# Fitting a Minibinder to a HIT Domain Protein

A tryptophan sits among smaller nonpolar side chains on a helix near the N terminus of the target, a HIT domain-containing protein from Hyphomicrobiales. An 88-residue minibinder is modelled against this helix and the adjoining surface.

Target: MGDMYAQISRAWTVVMADGSVGNCRWCLANGLAGSDPAASNETQYMMLKATLPNPSAMIMPYRHVETPFEFSSEEWSDLGEMLTEAKRQLDQFQPEGFTIGWNVGAIGGQHIFHAHMHVVCRYEKDPKAGQGIRDFLR

Starting binder: NEDEETPMERQFVPEARALIAEARRLRRAVREGTESPESIVPQVVDLAFDIRRFIDANPRRQRQAAAIRLNFARLVRAIEEDPRFGLQ

The predicted pose of the binder on its target:
Amino acid sequence: MGDMYAQISRAWTVVMADGSVGNCRWCLANGLAGSDPAASNETQYMMLKATLPNPSAMIMPYRHVETPFEFSSEEWSDLGEMLTEAKRQLDQFQPEGFTIGWNVGAIGGQHIFHAHMHVVCRYEKDPKAGQGIRDFLR
Amino acid sequence: NEDEETPMERQFVPEARALIAEARRLRRAVREGTESPESIVPQVVDLAFDIRRFIDANPRRQRQAAAIRLNFARLVRAIEEDPRFGLQ
Repeated sequence: MGDMYAQISRAWTVVMADGSVGNCRWCLANGLAGSDPAASNETQYMMLKATLPNPSAMIMPYRHVETPFEFSSEEWSDLGEMLTEAKRQLDQFQPEGFTIGWNVGAIGGQHIFHAHMHVVCRYEKDPKAGQGIRDFLR
Repeated sequence: NEDEETPMERQFVPEARALIAEARRLRRAVREGTESPESIVPQVVDLAFDIRRFIDANPRRQRQAAAIRLNFARLVRAIEEDPRFGLQ
């Protein structure tokens, strides 16, 4: 019984120690994401939010990194491919434009410290249509 | 269904598919009670080291590693929930 505990605990550490962080929702190994990715490639996966008023996608690395500043060159290349796929899937919502980006750090609006890029459909009817990231420079 | 191979997993390299299948096989054996804890635990340890070897040899296969880890975590949680293993 105690020996089984030690063996299972060691097996867990062998597999998991470098693959997930605590209860991070976007570390997929934790099983907390709530749905399957809508698309993925070797380093990035995408979640799709089809709900009004602004359908959107999030693109995240599988690796737990907090900001895009830490992405490898392979992660950047794969993100470019996933952004193309995000647009392909979001086109069904007839976007008239997009706002694309990360919130970095708590002061930048980040609440989950696993990097996630938002791809947000924008429409002329939005209350803040035409207002983008530059609004923070005022 | 957590017990069945997904379309995404069918695209993985054969070793990754085999590791996931073994995690699922062991999880079923735990849930169905077809093997004793004394039989299951050494197989879980062997699987863990096979997974480690795959992950170390394939640092760029991050999607496949994530799917393997998810299935391993499900196996361990099934073991933790089963009183026969005495881990509570």

All structures and outcomes here come from computation, not from laboratory measurement.

Binder helices 3 and 4 cover that tryptophan, target Trp12, along with target Met4, Ile8, Ala11 and Val15. Each step mutates the working design, the best binder so far, and its mutations are discarded unless stated otherwise. Residues belong to the binder unless marked as the target's.

## Helix 4 and its surroundings

Step 1 combines R61K+E80M. The loop residue Arg61 grazes target Glu42, while Glu80 on helix 4 has no stable partner on the target. If the pair is tested, it should come out level with the working design. Lys61 keeps the glancing contact and Met80 only brushes target Tyr5 and Ile8, probably burying too little surface to matter.

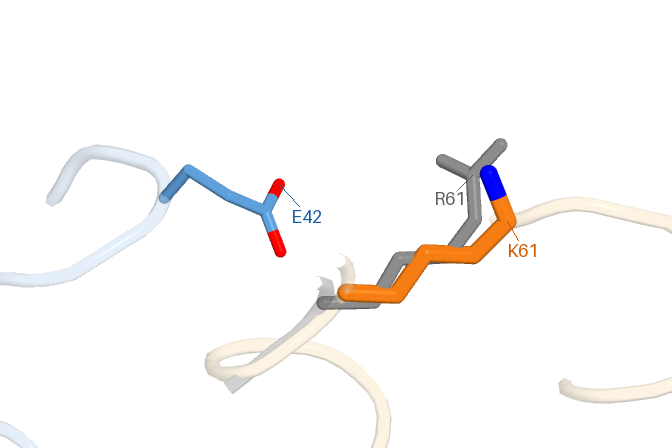
R61K is shown beside target Glu42, with the old side chain gray, the new one orange and the target blue. These views use one predicted model apiece and draw its polar contacts as dashes; a bond that most other predictions lack is treated as absent in the text.

Step 2 is I55A+F72E. Ile55 on helix 3 skims target Val15, and Phe72 on helix 4 rests against target Ala11 and Val15. Edited this way, the binder is predicted to bind far less strongly. Neither new residue holds a contact, and helix 3 loses packing against target Met4, Ile8 and Val15. A carboxylate facing a nonpolar patch is the likely cause, although I55A may contribute.

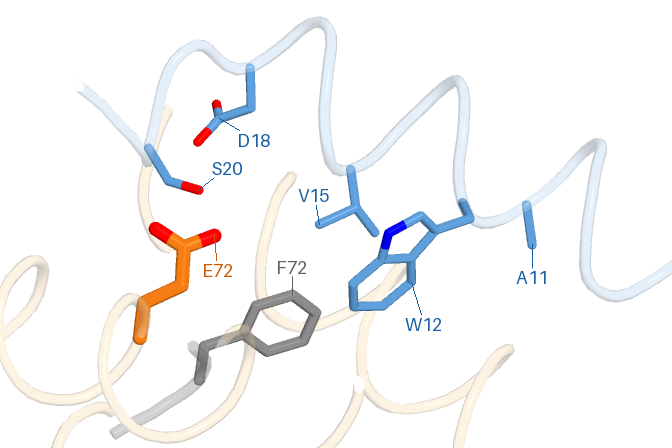
F72E is shown with target Ala11, Trp12, Val15, Asp18 and Ser20.

Step 3, R77W, replaces a helix 4 arginine that lightly touches target Trp12 and Asn30. In terms of predicted binding, it is a setback. The indole merely grazes target Trp12, Ala29 and Gly31, which suggests that it adds bulk without finding a pocket.

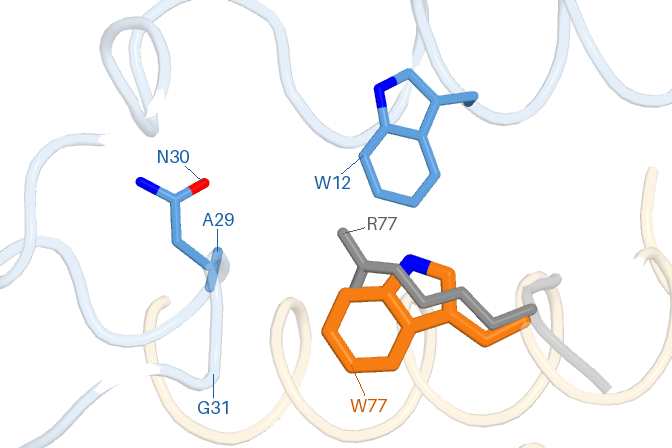
R77W appears with target Trp12, Ala29, Asn30 and Gly31.

Step 4, A73P, alters a helix 4 alanine lying against target Trp12. Grafting it onto the working design loosens the modelled grip. Proline keeps that contact and reaches target Met16, but it lacks the amide hydrogen used in helical hydrogen bonding and probably strains the helix.

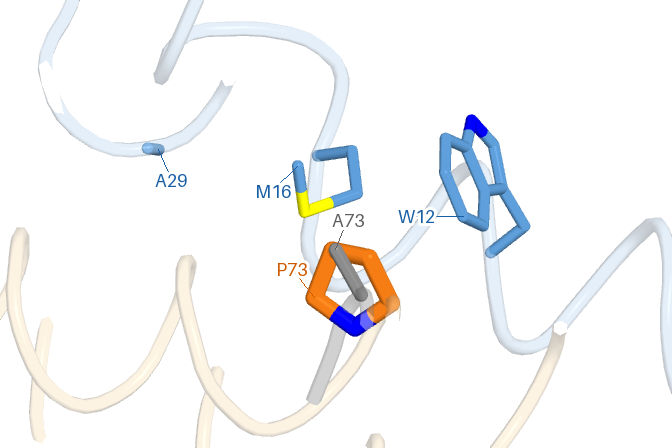
A73P appears with target Trp12, Met16 and Ala29.

Step 5 is N1D+L70R. The terminal Asn1 makes no lasting target contact, while Leu70 on helix 4 leans on target Ala29. If tested, this variant should fall behind the working design. Asp1 remains unengaged, Arg70 forms a salt bridge with target Asp36, and Arg63 loses its bridge to target Glu42. The new ion pair may not repay the lost leucine packing, though the two mutations are not separated.

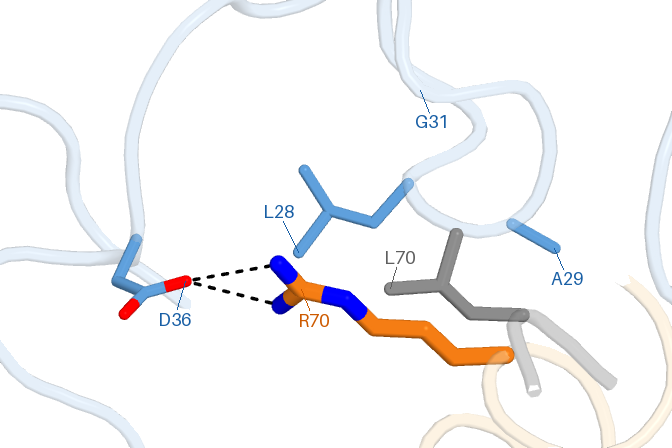
L70R is drawn with target Leu28, Ala29, Gly31 and Asp36.

## Helix 3 and the following loop

Step 6, A48S, changes a helix 3 alanine that sits against target Ala11. The edited binder is expected to bind about as strongly. Serine retains the contact and also meets target Val14, apparently being small enough to fit.

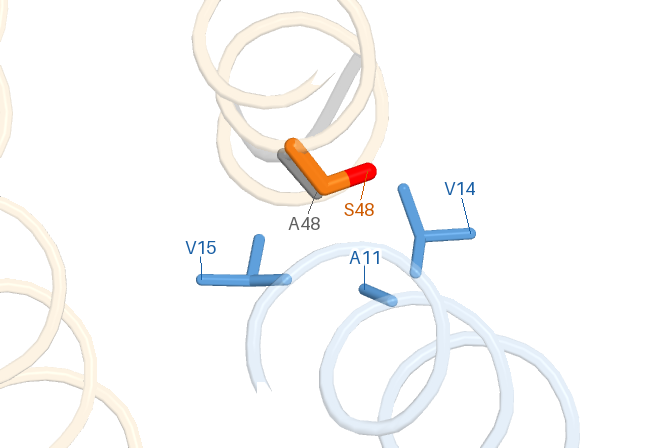
A48S is drawn with target Ala11, Val14 and Val15.

Step 7, R60E, reverses the charge of a loop arginine paired with target Glu74. For computed binding, this is neither a gain nor a loss. The salt bridge disappears and Glu60 just brushes target Glu42, so that peripheral ion pair seems to contribute little.

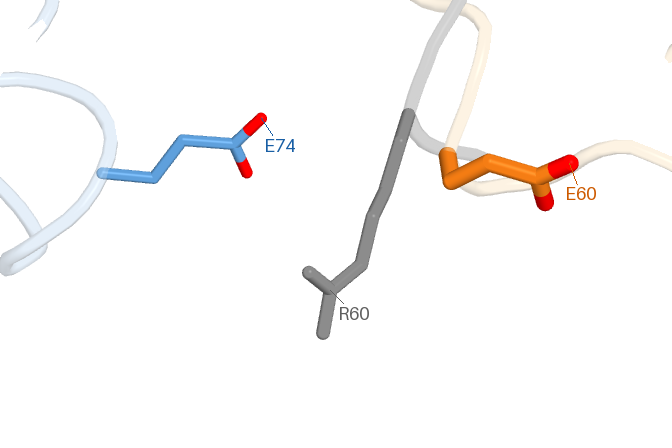
R60E is shown with target Glu74.

## The rim and the scaffold behind it

Step 8, V13P, changes a loop valine with no regular target contact. Adding it improves the predicted grip, and it joins the working design. Pro13 also stays off the target, but Thr6 now meets target Asp36, and Met8 meets target Ala39 and Ser40, while some contacts elsewhere lapse. Proline restricts the backbone and may help position the binder's N-terminal segment.

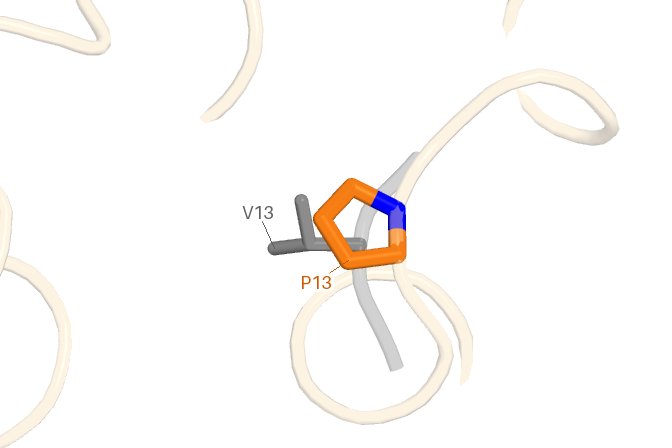
V13P is shown with no target residue near enough to draw.

Step 9 is R74Y. In the working design, Arg74 on helix 4 hydrogen-bonds to the backbone of target Ser35 and forms a salt bridge with target Asp36. If tested, the mutant should come out behind. Tyrosine finds no steady partner, and the recent Thr6 and Met8 contacts vanish. This acidic spot on the target probably suits a flexible cation at position 74 better than a neutral ring.

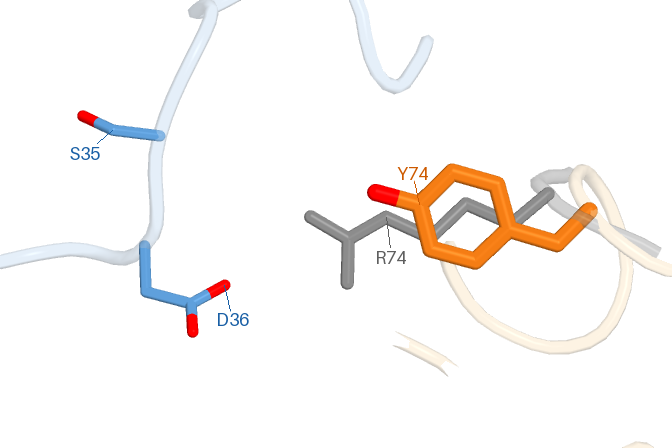
R74Y appears with target Ser35 and Asp36.

Step 10, R60K, concerns a loop arginine that now only grazes target Glu42. With this mutation the binder is predicted to bind more strongly, and Lys60 is carried forward. Lysine makes the same faint contact, so the contacts do not explain the gain.

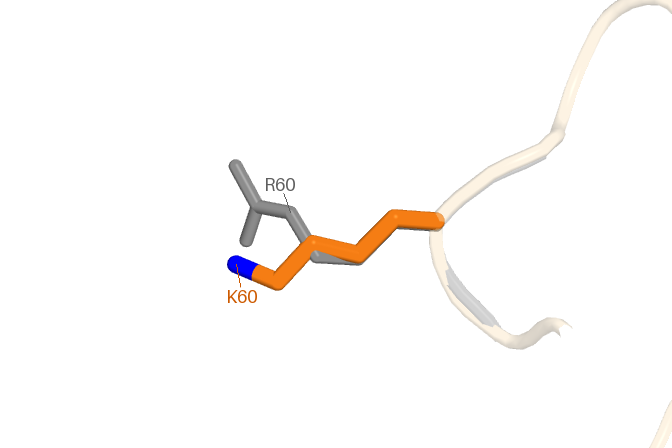
R60K is shown with no target residue within drawing range.

Step 11 is R24K+R61K. Arg24 on helix 2 does not engage the target, and Arg61 skims target Glu42. In terms of predicted binding, the pair is an improvement, and both are kept. The contacts are unchanged and offer no explanation. R61K also appeared in the neutral first step, but with another partner and background, so neither lysine can take sole credit.

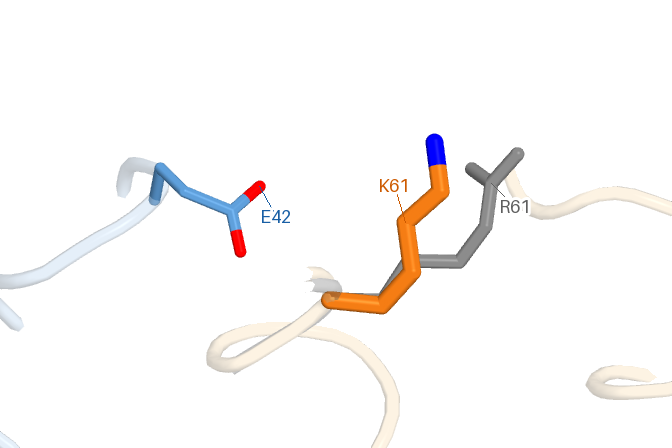
R61K is drawn beside target Glu42.

## Helix 4 beside the target's Leu28

Step 12, L70Q, replaces a leucine that now rests on target Leu28. Grafting it onto the working design is expected to loosen the grip. Gln70 preserves that packing and adds a main-chain hydrogen bond with target Ala29, but Phe72 loses touch with target Met16. A polar amide may cost more to desolvate here than it returns.

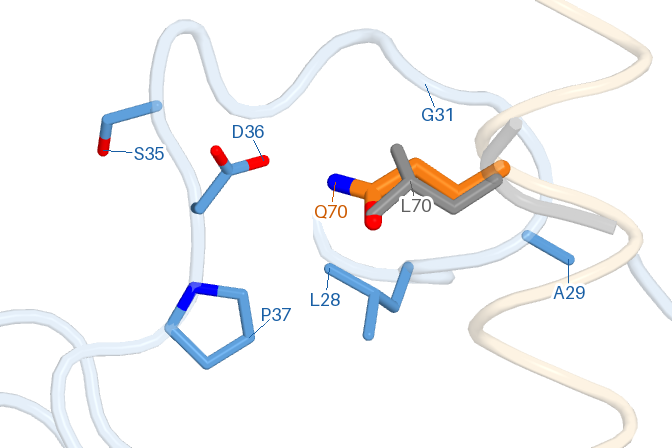
L70Q is shown with target Leu28, Ala29, Gly31, Ser35, Asp36 and Pro37.

Step 13 is L70R+V76I, where Leu70 contacts target Leu28 and Val76 contacts target Trp12. If tested, the pair should finish far behind the working design. Arg70 keeps its packing, hydrogen-bonds to the backbone of target Ala29 and Ser35, and pairs with target Asp36. Ile76 reaches target Ile8 as well as Trp12. However, Arg63 loses a backbone hydrogen bond with target Glu42, and Phe72 parts from target Met16. Every variant with a polar residue at position 70 fares worse, suggesting a preference for leucine, although crowding by Ile76 could add to this loss.

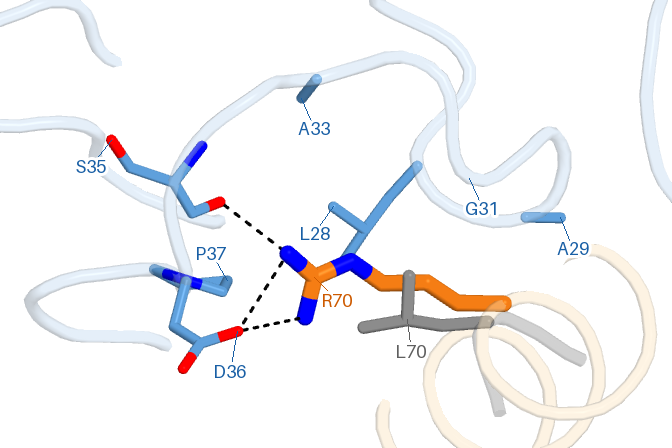
L70R is shown with target Leu28, Ala29, Gly31, Ala33, Ser35, Asp36 and Pro37.

## Helix 3 along the target's N-terminal helix

Step 14 is V44I+F49W. Val44 lies against target Ile8, and Phe49 against target Arg10 and Val14. The edited binder is predicted to hold about as strongly. Ile44 keeps its partner, while Trp49 retains only target Val14. The extra bulk seems to be tolerated without being useful.

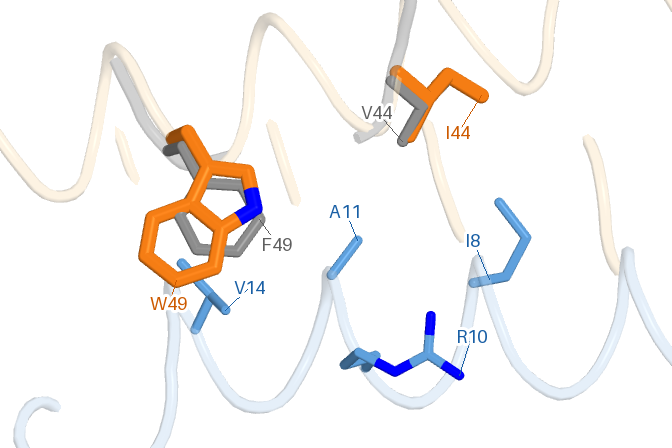
V44I+F49W appears with target Ile8, Arg10, Ala11 and Val14.

Step 15, E38H, changes a glutamate that packs against target Met4. For modelled binding, it is neither an advance nor a setback. Histidine scarcely reaches the methionine, implying that this contact matters little.

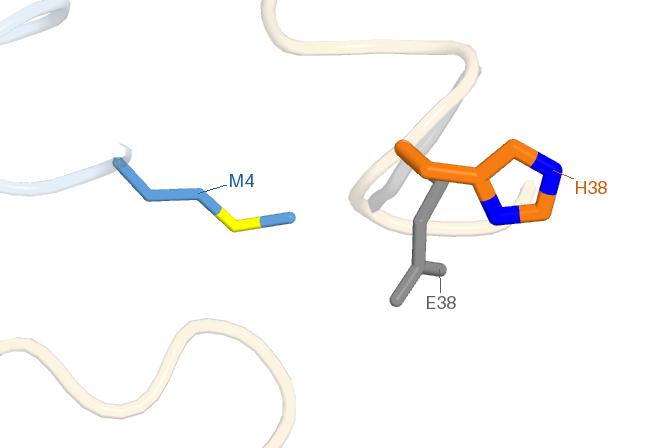
E38H appears with target Met4.

Step 16, F49M, removes the ring that spans target Arg10 and Val14. Placing it in the working design leaves the predicted grip essentially unchanged. Methionine only brushes target Val14, so an aromatic ring appears dispensable here.

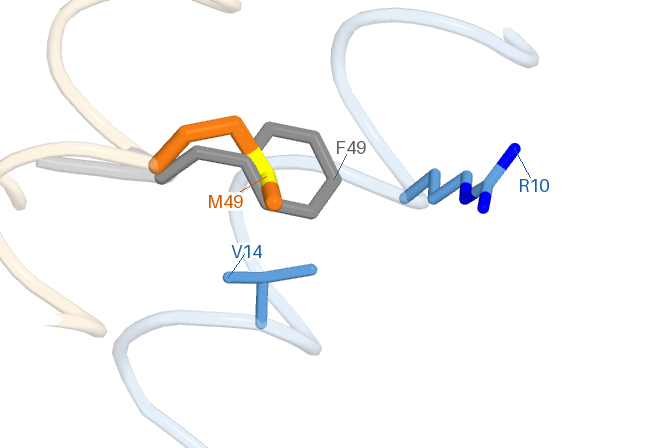
F49M is drawn with target Arg10 and Val14.

Step 17 applies A48S to the current background, where Ala48 still meets target Ala11. If tested, it should come out level with the working design. Serine keeps that contact, again suggesting room for a small hydroxyl group.

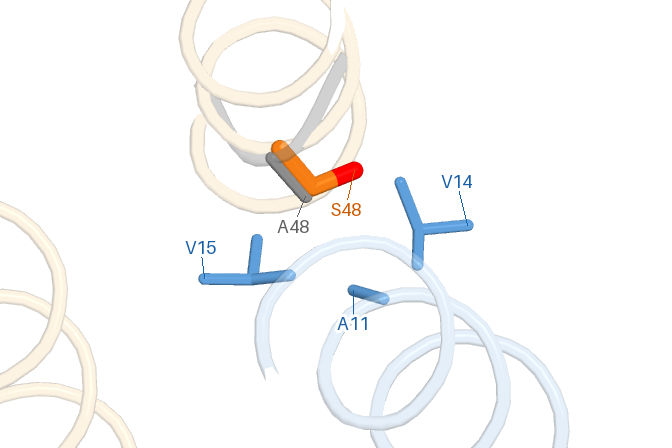
A48S is shown with target Ala11, Val14 and Val15.

## The whole interface

The best design emerges from step 11 and carries V13P+R24K+R60K+R61K. It is predicted to bind far better than the starting binder, and its interface is modelled with confidence, yet none of its mutations lies in the central packing surface.

Final binder: NEDEETPMERQFPPEARALIAEAKRLRRAVREGTESPESIVPQVVDLAFDIRRFIDANPKKQRQAAAIRLNFARLVRAIEEDPRFGLQ

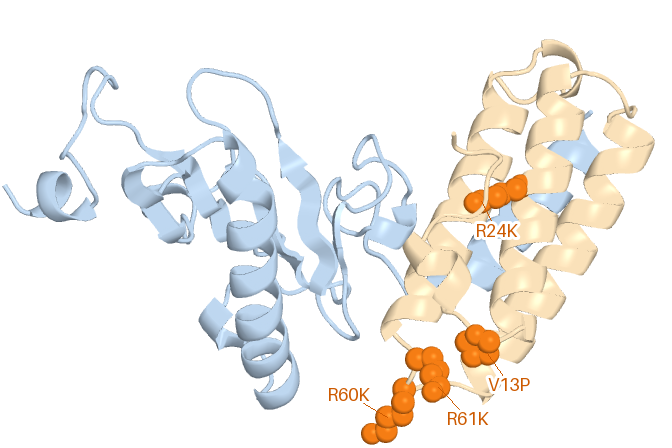
The final complex shows the target in pale blue and the binder in pale orange, with side chains that differ from the start as orange spheres.

The predictions favor a nonpolar face against the target's N-terminal helix: Phe72 over target Ala11 and Val15, Ala73 and Val76 against target Trp12, and Val41, Val44 and Leu87 around target Ile8. Arginines border this face, with Arg74 pairing with target Asp36, Arg52 and Arg69 with target Asp18, and Arg63 hydrogen-bonding to target Ser40 and Glu42. The roles of Val41, Leu87, Arg52, Arg63 and Arg69 rest on modelled contacts alone.

The predictions also favor leucine at position 70, proline in the loop at 13, lysine at 60, and lysines at 24 and 61 taken together. Positions 38, 44, 48 and 49 tolerate the substitutions tried. The changes to avoid appear to be proline at 73, aromatic rings in place of Arg74 or Arg77, polar side chains at 70 and, most likely, a negative charge at 72.